# Mutating an antibody Fv against a phage head-tail adapter protein

The target is a phage head-tail adapter protein, or possibly one domain of it: MAGINRTKISEKLYKQLDKKGLLKEIKILRIGKNAYKEKLNDLYVCTVKGFYYRKETRINISATESATLNSNYSERVLIIYDEESKKIKQDDYFTLAETKYKIIDTGNAENIIYDMQLDRS

The starting Fv: VH: QVQLLQGGAGLLKPSETLSLTCAVYGGSVSDDDWSWIRQPPGKGLEWIGEIDDSGITNYNPSLESRISISVDTSKNQVFLRVRFVTAADTAVYFCSGPDEEEYLAPSDGIWGQGTMVTVSS VL: DIVMTQSPLSLPVTPGEPASISCRSSQSVRLFSELSALVWYLQKPGQAPHLLIYLEFWRASGVPGRFSGSGSGTDFTLKISRVEVEDVGVYYCMQELYLPYTFGQGTKLEIK

The predicted pose of the binder on its target:
Amino acid sequence: MAGINRTKISEKLYKQLDKKGLLKEIKILRIGKNAYKEKLNDLYVCTVKGFYYRKETRINISATESATLNSNYSERVLIIYDEESKKIKQDDYFTLAETKYKIIDTGNAENIIYDMQLDRS
Amino acid sequence: QVQLLQGGAGLLKPSETLSLTCAVYGGSVSDDDWSWIRQPPGKGLEWIGEIDDSGITNYNPSLESRISISVDTSKNQVFLRVRFVTAADTAVYFCSGPDEEEYLAPSDGIWGQGTMVTVSS
Amino acid sequence: DIVMTQSPLSLPVTPGEPASISCRSSQSVRLFSELSALVWYLQKPGQAPHLLIYLEFWRASGVPGRFSGSGSGTDFTLKISRVEVEDVGVYYCMQELYLPYTFGQGTKLEIK
Repeated sequence: MAGINRTKISEKLYKQLDKKGLLKEIKILRIGKNAYKEKLNDLYVCTVKGFYYRKETRINISATESATLNSNYSERVLIIYDEESKKIKQDDYFTLAETKYKIIDTGNAENIIYDMQLDRS
Repeated sequence: QVQLLQGGAGLLKPSETLSLTCAVYGGSVSDDDWSWIRQPPGKGLEWIGEIDDSGITNYNPSLESRISISVDTSKNQVFLRVRFVTAADTAVYFCSGPDEEEYLAPSDGIWGQGTMVTVSS
Repeated sequence: DIVMTQSPLSLPVTPGEPASISCRSSQSVRLFSELSALVWYLQKPGQAPHLLIYLEFWRASGVPGRFSGSGSGTDFTLKISRVEVEDVGVYYCMQELYLPYTFGQGTKLEIK
């Protein structure tokens, strides 16, 4: 037996997300550029289902100086790794609930799930 | 809400077989994974094993040769058997499973009440 | 097996004061980039354990906001911002990434 339970935990997590209607459809776009790096029209990359979440970041800052900074959050999205989602690259973007997000880091977890770091535009 | 009600004999002699039941209410035993955990008096928790919704079992290697976990879909119950018990098997035994009302918890949130098992000399 | 080491093992606290419980795994239990398969349970006297926090930092339903979890893949912390009398019991961390799943030794929180 392999001793790693990552696939099973991931399947349970996605089953619960799907059951509770928490997976949202996400249309991934990419800024088109020519050989001179000039912007072109946005390119469609893929449509996937994902779960947006926020995680409190660990920052070693004095409690008196950083009460609000101890609540700083990383904005993230979980997307299952598959033939569609593997097309996604750093700097791709999407809109969710009227907010535009850029993918800073795909956060590929052993080709099972992306745990992507996001930035607001 | 799923509830777990435990049953089975609590006083055994060495070399006997421990048999415990866990009745599932408010859900189907065939829909989820179920676990057994034990706690010797005054000590910490030890994971015994699990059975998944496909009937596949995983056991703690420390007990693997002596245990079996099974389900009975007609009675909606989970079973634990521990063969050749000794005084070292004296513990409170818990069954556990997922809480489907928790958002993303792949972790067991529903626990039975516990069954005290004493192995005498 | 993954060894989960808790400290302190005994934690007397005055009500209203903060508390912090540490849990260290012998190897990474990181499930995804920012999520770890690390769980916190509270076992109140005479009861079964109940789920406090899963996936390192997500509070279970009904758990008061004074409880928070954090970590770094091998080092995890449960914090209680203001201890209340009903918080007494034994706190366990558990990893569920590698079989067999393993618990920490427990931290007994008690009122001084």

Every structure and change in binding described here is computed, not measured. Numbering runs sequentially along each chain, and residues without a VH or VL label belong to the target.

The site combines a lysine-rich helix with neighbouring strands. Acidic VH residues pair with the helix's Lys8, Lys12, Lys15 and Lys19. VL CDR-L1 stretches from Arg6 and Ile9 to Asp115 on the strands, while CDR-L2 covers Phe51, Tyr53 and Lys55.

Each step mutates the parent sequence, meaning the best design so far.

## Step 1: VH A105P and VL Y98T

VH Ala105 has no steady partner, and VL Tyr98 rests against Ile4. With both mutations, predicted binding improves over the parent sequence.

VH Pro105 meets Leu13, and VL Thr98 lies against Gly3. Proline may stiffen CDR-H3 while adding nonpolar contact, though either mutation could be responsible. Both carry forward.

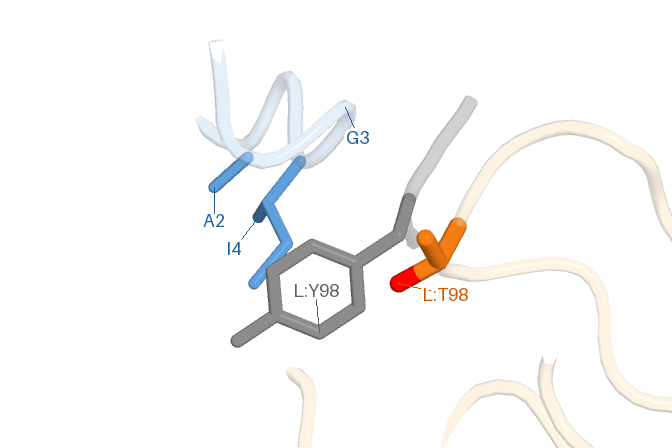
VL Y98T, with the old side chain gray, the new one orange, and target Ala2, Gly3 and Ile4 blue. Throughout, dashed lines are the polar contacts of just the one model drawn; the description keeps to bonds found in a majority of the models.

## Step 2: VL L31F and F32P

VL Leu31 nestles against Arg6 and Ile9, with a backbone hydrogen bond to Arg6. VL Phe32 covers Ser10, Ile113 and Asp115. This variant's predicted affinity sinks below the parent's.

VL Phe31 keeps only Ile9, and VL Pro32 only Ile113. The lost contacts probably outweigh a new backbone bond between VH Glu102 and Lys20. The parent stays.

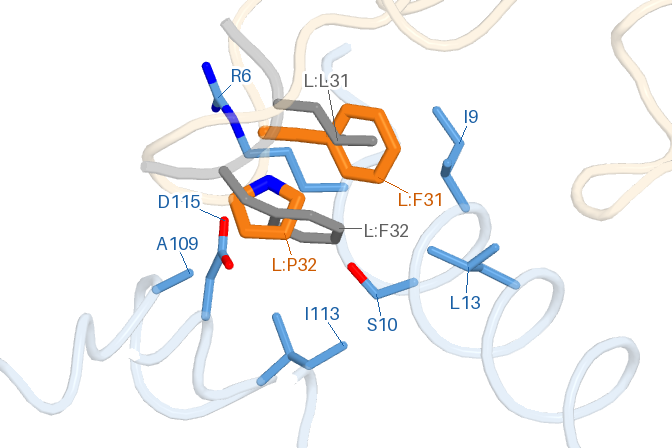
VL L31F and F32P near target Arg6, Ile9, Ser10, Ile113 and Asp115.

## Step 3: VH E101P and P106S

VH Glu101 grazes Lys20, and VH Pro106 grazes Ile9. The variant is modelled as a worse binder than the parent sequence.

VH Pro101 gains a backbone hydrogen bond to Lys20, but VH Glu100 loses its own, and VH Ser106 merely brushes Lys12. Relocating a proline may reshape the loop unfavorably. Neither mutation is kept.

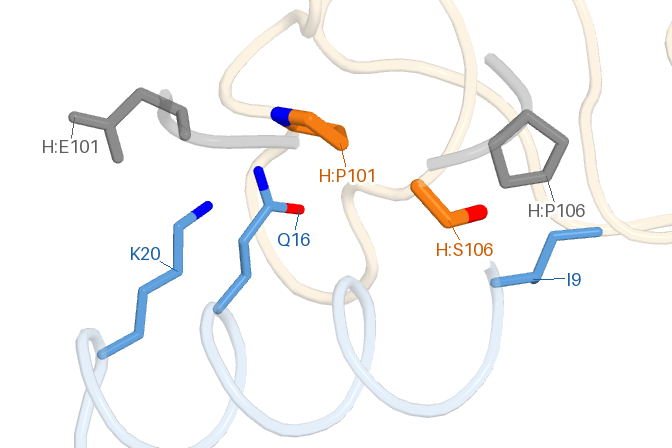
VH E101P and P106S near target Ile9, Gln16 and Lys20.

## Step 4: VL L31T

VL Leu31, which sits against Arg6 and Ile9, becomes a smaller, polar threonine. The expected affinity trails the parent's by a wide margin.

No reliable bound arrangement emerges, so there are no new contacts to interpret. Leucine's nonpolar packing may help anchor CDR-L1 to the helix. The mutation is dropped.

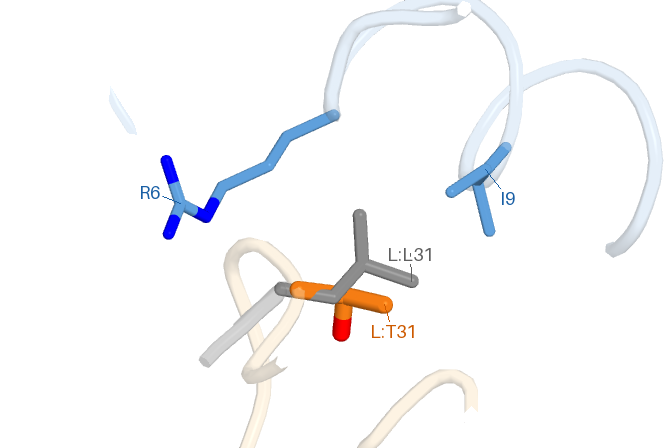
VL L31T beside target Arg6 and Ile9.

## Step 5: VL E34W and F57T

VL Glu34 forms a salt bridge with Lys55, touches Arg76, and makes backbone hydrogen bonds to Lys55 and Asp115. VL Phe57 lies over Tyr53 and Lys55. With this pair, predicted binding deteriorates sharply versus the parent sequence.

The Fv cannot be placed with confidence. Tryptophan may be too bulky here, although its effect is not isolated. Both mutations are discarded.

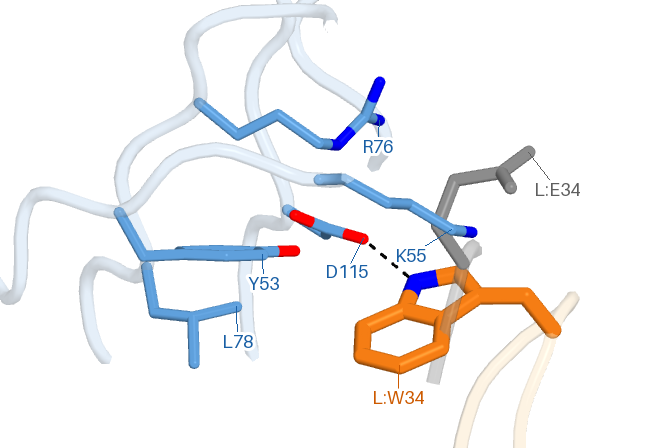
VL E34W among target Tyr53, Lys55, Arg76 and Asp115.

## Step 6: VL F57S and T98F

VL Phe57 contacts Tyr53 and Lys55, while VL Thr98 contacts Gly3. The variant's computed affinity stays about level with the parent's.

VL Ser57 hardly reaches Lys55, whereas VL Phe98 settles against Ala2 and Ile4. A loss and a gain may cancel, or neither position may matter much. The parent stays.

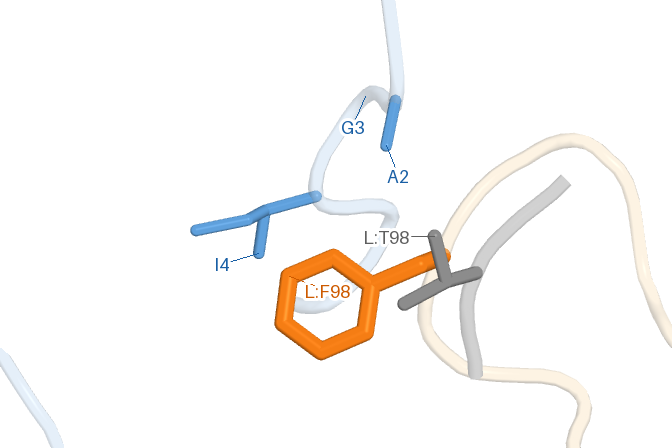
VL T98F beside target Ala2, Gly3 and Ile4.

## Step 7: VL E34A

Alanine replaces VL Glu34, which pairs with Lys55 and also contacts Arg76 and Asp115. The variant is predicted to be a better binder than the parent sequence.

VL Ala34 gives up the salt bridge but retains both backbone bonds and the Arg76 contact. Holding a carboxylate near Asp115, partly away from water, may cost more than the bridge repays. The mutation carries forward.

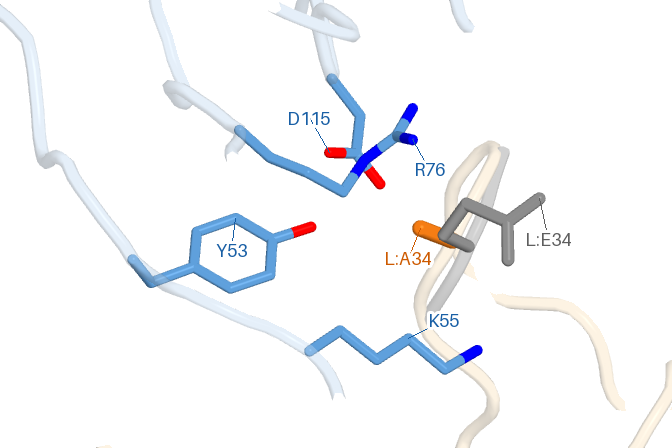
VL E34A with target Tyr53, Lys55, Arg76 and Asp115.

## Step 8: VL L31F

An aromatic ring replaces the VL Leu31 side chain beside Arg6 and Ile9, this time alone. The modelled affinity trails that of the parent sequence.

VL Phe31 keeps the same partners. Elsewhere, some packing is gained while VH Pro105 leaves Lys12. These contacts do not clearly explain the decline. Leucine stays.

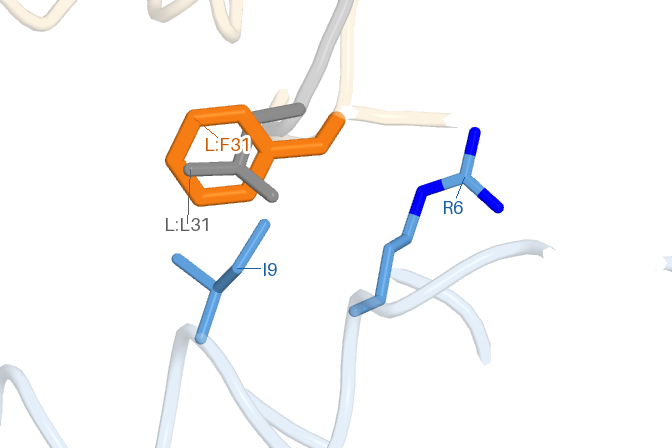
VL L31F beside target Arg6 and Ile9.

## Step 9: VL L35E and F57N

VL Leu35 leans on Tyr53 and Leu78, and VL Phe57 on Tyr53 and Lys55. With both made polar, predicted binding deteriorates versus the parent sequence.

VL Glu35 forms a salt bridge with Lys55, which VL Asn57 only skims, and VL Ser33 loses its hold on Asp115. The charge pair seems a poor trade for nonpolar packing and a backbone bond. Neither mutation is kept.

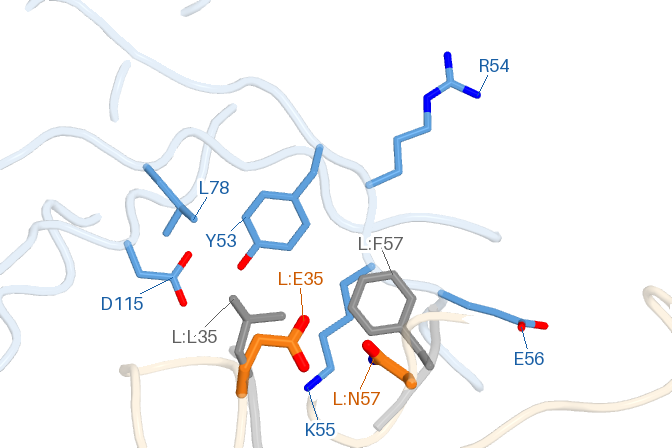
VL L35E and F57N near target Tyr53, Lys55, Leu78 and Asp115.

## Step 10: VL F57D

Aspartate replaces VL Phe57 over Tyr53 and Lys55. The variant's predicted affinity stays roughly level with the parent's.

VL Asp57 forms a salt bridge with Lys55, plausibly offsetting the lost ring. Phenylalanine appears dispensable here, but remains in the parent sequence.

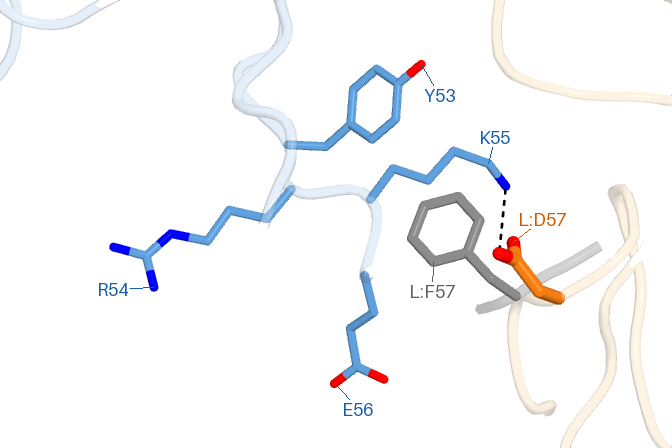
VL F57D beside target Tyr53, Arg54, Lys55 and Glu56.

## Step 11: VH Y103I and VL L31S

VH Tyr103 lies along Lys20 and Leu22, and VL Leu31 along Arg6 and Ile9. The variant is expected to be a worse binder than the parent sequence.

VH Ile103 contacts Leu22 and Phe51, while VL Ser31 retains only the backbone bond to Arg6. Losing leucine's packing probably contributes, in keeping with step 4. Both mutations are dropped.

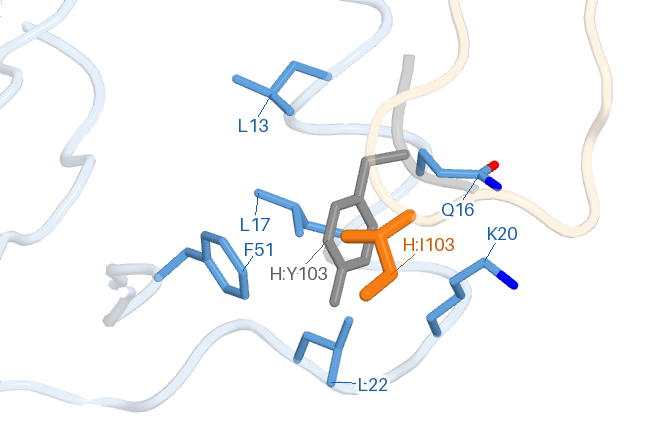
VH Y103I near target Lys20, Leu22 and Phe51.

## Step 12: VL R30Q and S33K

VL Arg30 has a backbone hydrogen bond to Arg6. VL Ser33 has one to Asp115 and also rests against it. The computed affinity conferred by this pair exceeds that of the parent sequence.

Those contacts persist, and VL Lys33 adds a salt bridge with Asp105 and contact with Gly107. VL Gln30 may also ease repulsion near Arg6, so the credit cannot be assigned. Both carry forward.

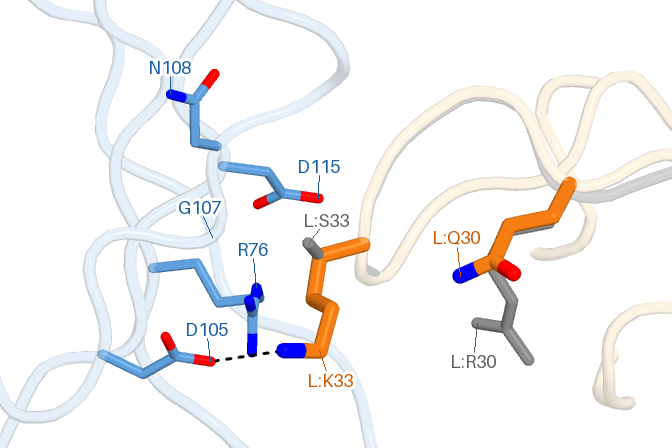
VL R30Q and S33K with target Asp105, Gly107 and Asp115.

## Step 13: VL F32Y and L97Y

VL Phe32 covers Ser10, Ile113 and Asp115, and VL Leu97 has a backbone bond to Asn5. With two tyrosines, predicted binding holds about steady versus the parent sequence.

VL Tyr32 hydrogen-bonds to Ser10 and VL Tyr97 to Arg6, and both add packing. The new bonds may simply replace bonds to water. The parent stays.

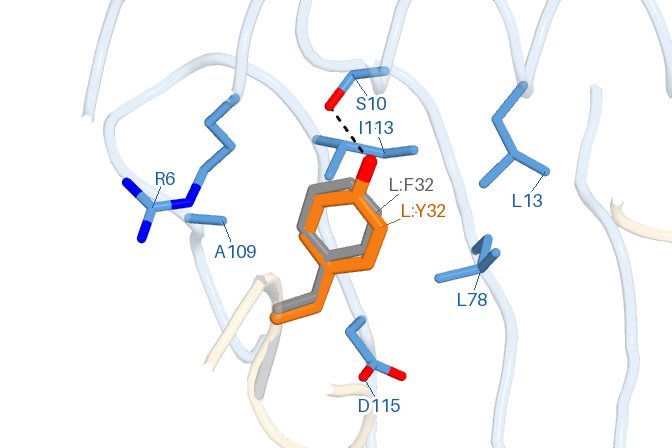
VL F32Y among target Arg6, Ser10, Ala109, Ile113 and Asp115.

## Step 14: VH P98E and VL E96Y

VH Pro98 has no lasting target contact, and VL Glu96 just brushes Ile9. The variant's modelled affinity stays close to the parent's.

VH Glu98 forms a salt bridge with Lys12, while VL Tyr96 grazes Asn5 and Ile9. Lys12 already pairs with VH Asp33, so another acid may add little. Neither mutation is kept.

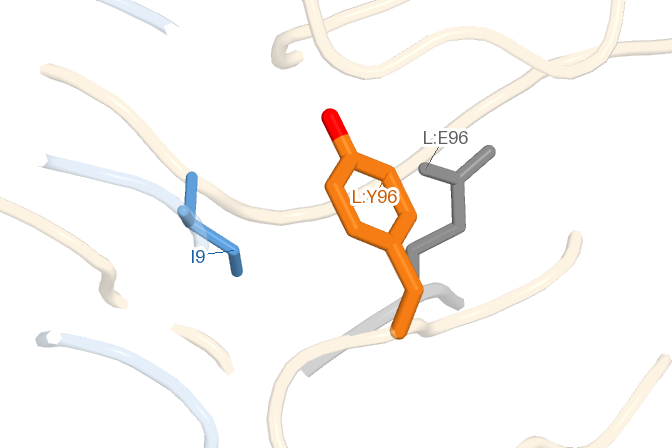
VL E96Y beside target Ile9.

## Step 15: VH Y103N and VL L31F

VH Tyr103 contacts Lys20 and Leu22, and VL Leu31 contacts Arg6 and Ile9. The variant is predicted to be a far worse binder than the parent sequence.

VH Asn103 scarcely reaches Gln16 and Lys20, while VL Phe31 keeps leucine's partners. VL L31F alone costs less on an earlier parent, suggesting that losing the tyrosine adds to the damage. Both are discarded.

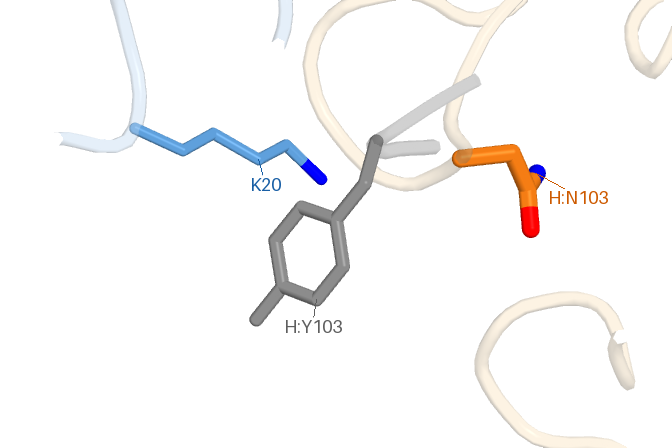
VH Y103N near target Lys20, with the old binder laid onto the new pose.

## Step 16: VL L31R and L35F

VL Leu31 sits against Arg6 and Ile9, and VL Leu35 against Tyr53 and Leu78. The expected affinity falls far short of the parent's.

VL Phe35 keeps both partners, but VL Arg31 only skims Ala109, and VL Gln30 loses its bond to Arg6. Repulsion between VL Arg31 and target Arg6 is a plausible cause. The parent stays.

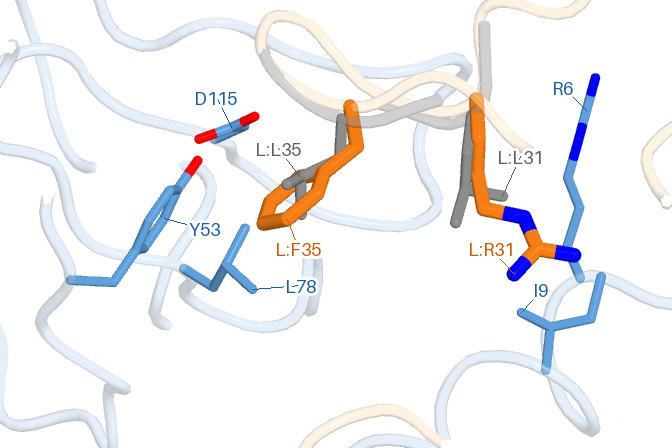
VL L31R and L35F with target Arg6, Ile9, Tyr53 and Leu78.

## The resulting design

The best design overall comes from step 12: VH: QVQLLQGGAGLLKPSETLSLTCAVYGGSVSDDDWSWIRQPPGKGLEWIGEIDDSGITNYNPSLESRISISVDTSKNQVFLRVRFVTAADTAVYFCSGPDEEEYLPPSDGIWGQGTMVTVSS VL: DIVMTQSPLSLPVTPGEPASISCRSSQSVQLFKALSALVWYLQKPGQAPHLLIYLEFWRASGVPGRFSGSGSGTDFTLKISRVEVEDVGVYYCMQELTLPYTFGQGTKLEIK

It carries VH A105P and VL R30Q, S33K, E34A and Y98T. It is predicted to bind far better than the starting Fv, with moderate confidence in the modelled interface. A possible repulsion remains between VL Lys79 and target Arg58.

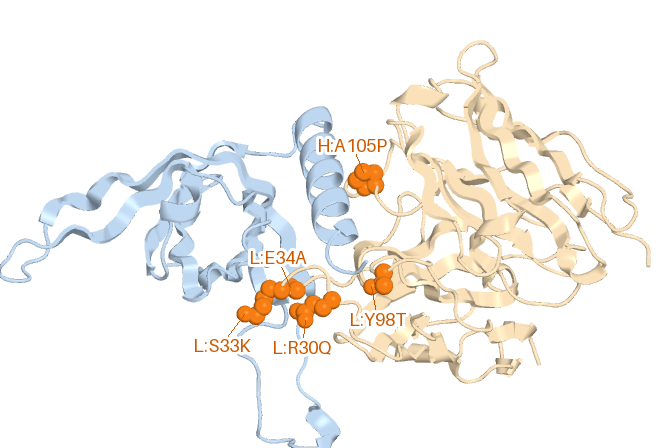
The final complex, with the target pale blue, the binder pale orange, and side chains that differ from the start as orange spheres.

## What this target wants

The predictions favor a CDR-L1 that grips both helix and strands. Leucine suits VL 31, against Arg6 and Ile9: every variant with an aromatic, polar or charged replacement fares worse. They also favor an aromatic ring at VL 32, a small residue that preserves the backbone bonds at VL 34, and a nonpolar one at VL 35. Lysine at VL 33, reaching Asp105, does well alongside glutamine at VL 30. The evidence for VL 30, 32, 33 and 35 comes only from paired mutations.

Along the helix, the favored design keeps acids at VH 33, 52 and 100 facing lysines, with VH Tyr103, Leu104 and Pro105 supplying packing. VL 57 is more permissive, accepting phenylalanine or aspartate.

The predictions argue against relocating CDR-H3 prolines, shrinking VH Tyr103 or crowding VL 34, again judging from paired mutations. They also give no automatic reward for a salt bridge, whose value seems to depend on its neighbours and on the packing it replaces.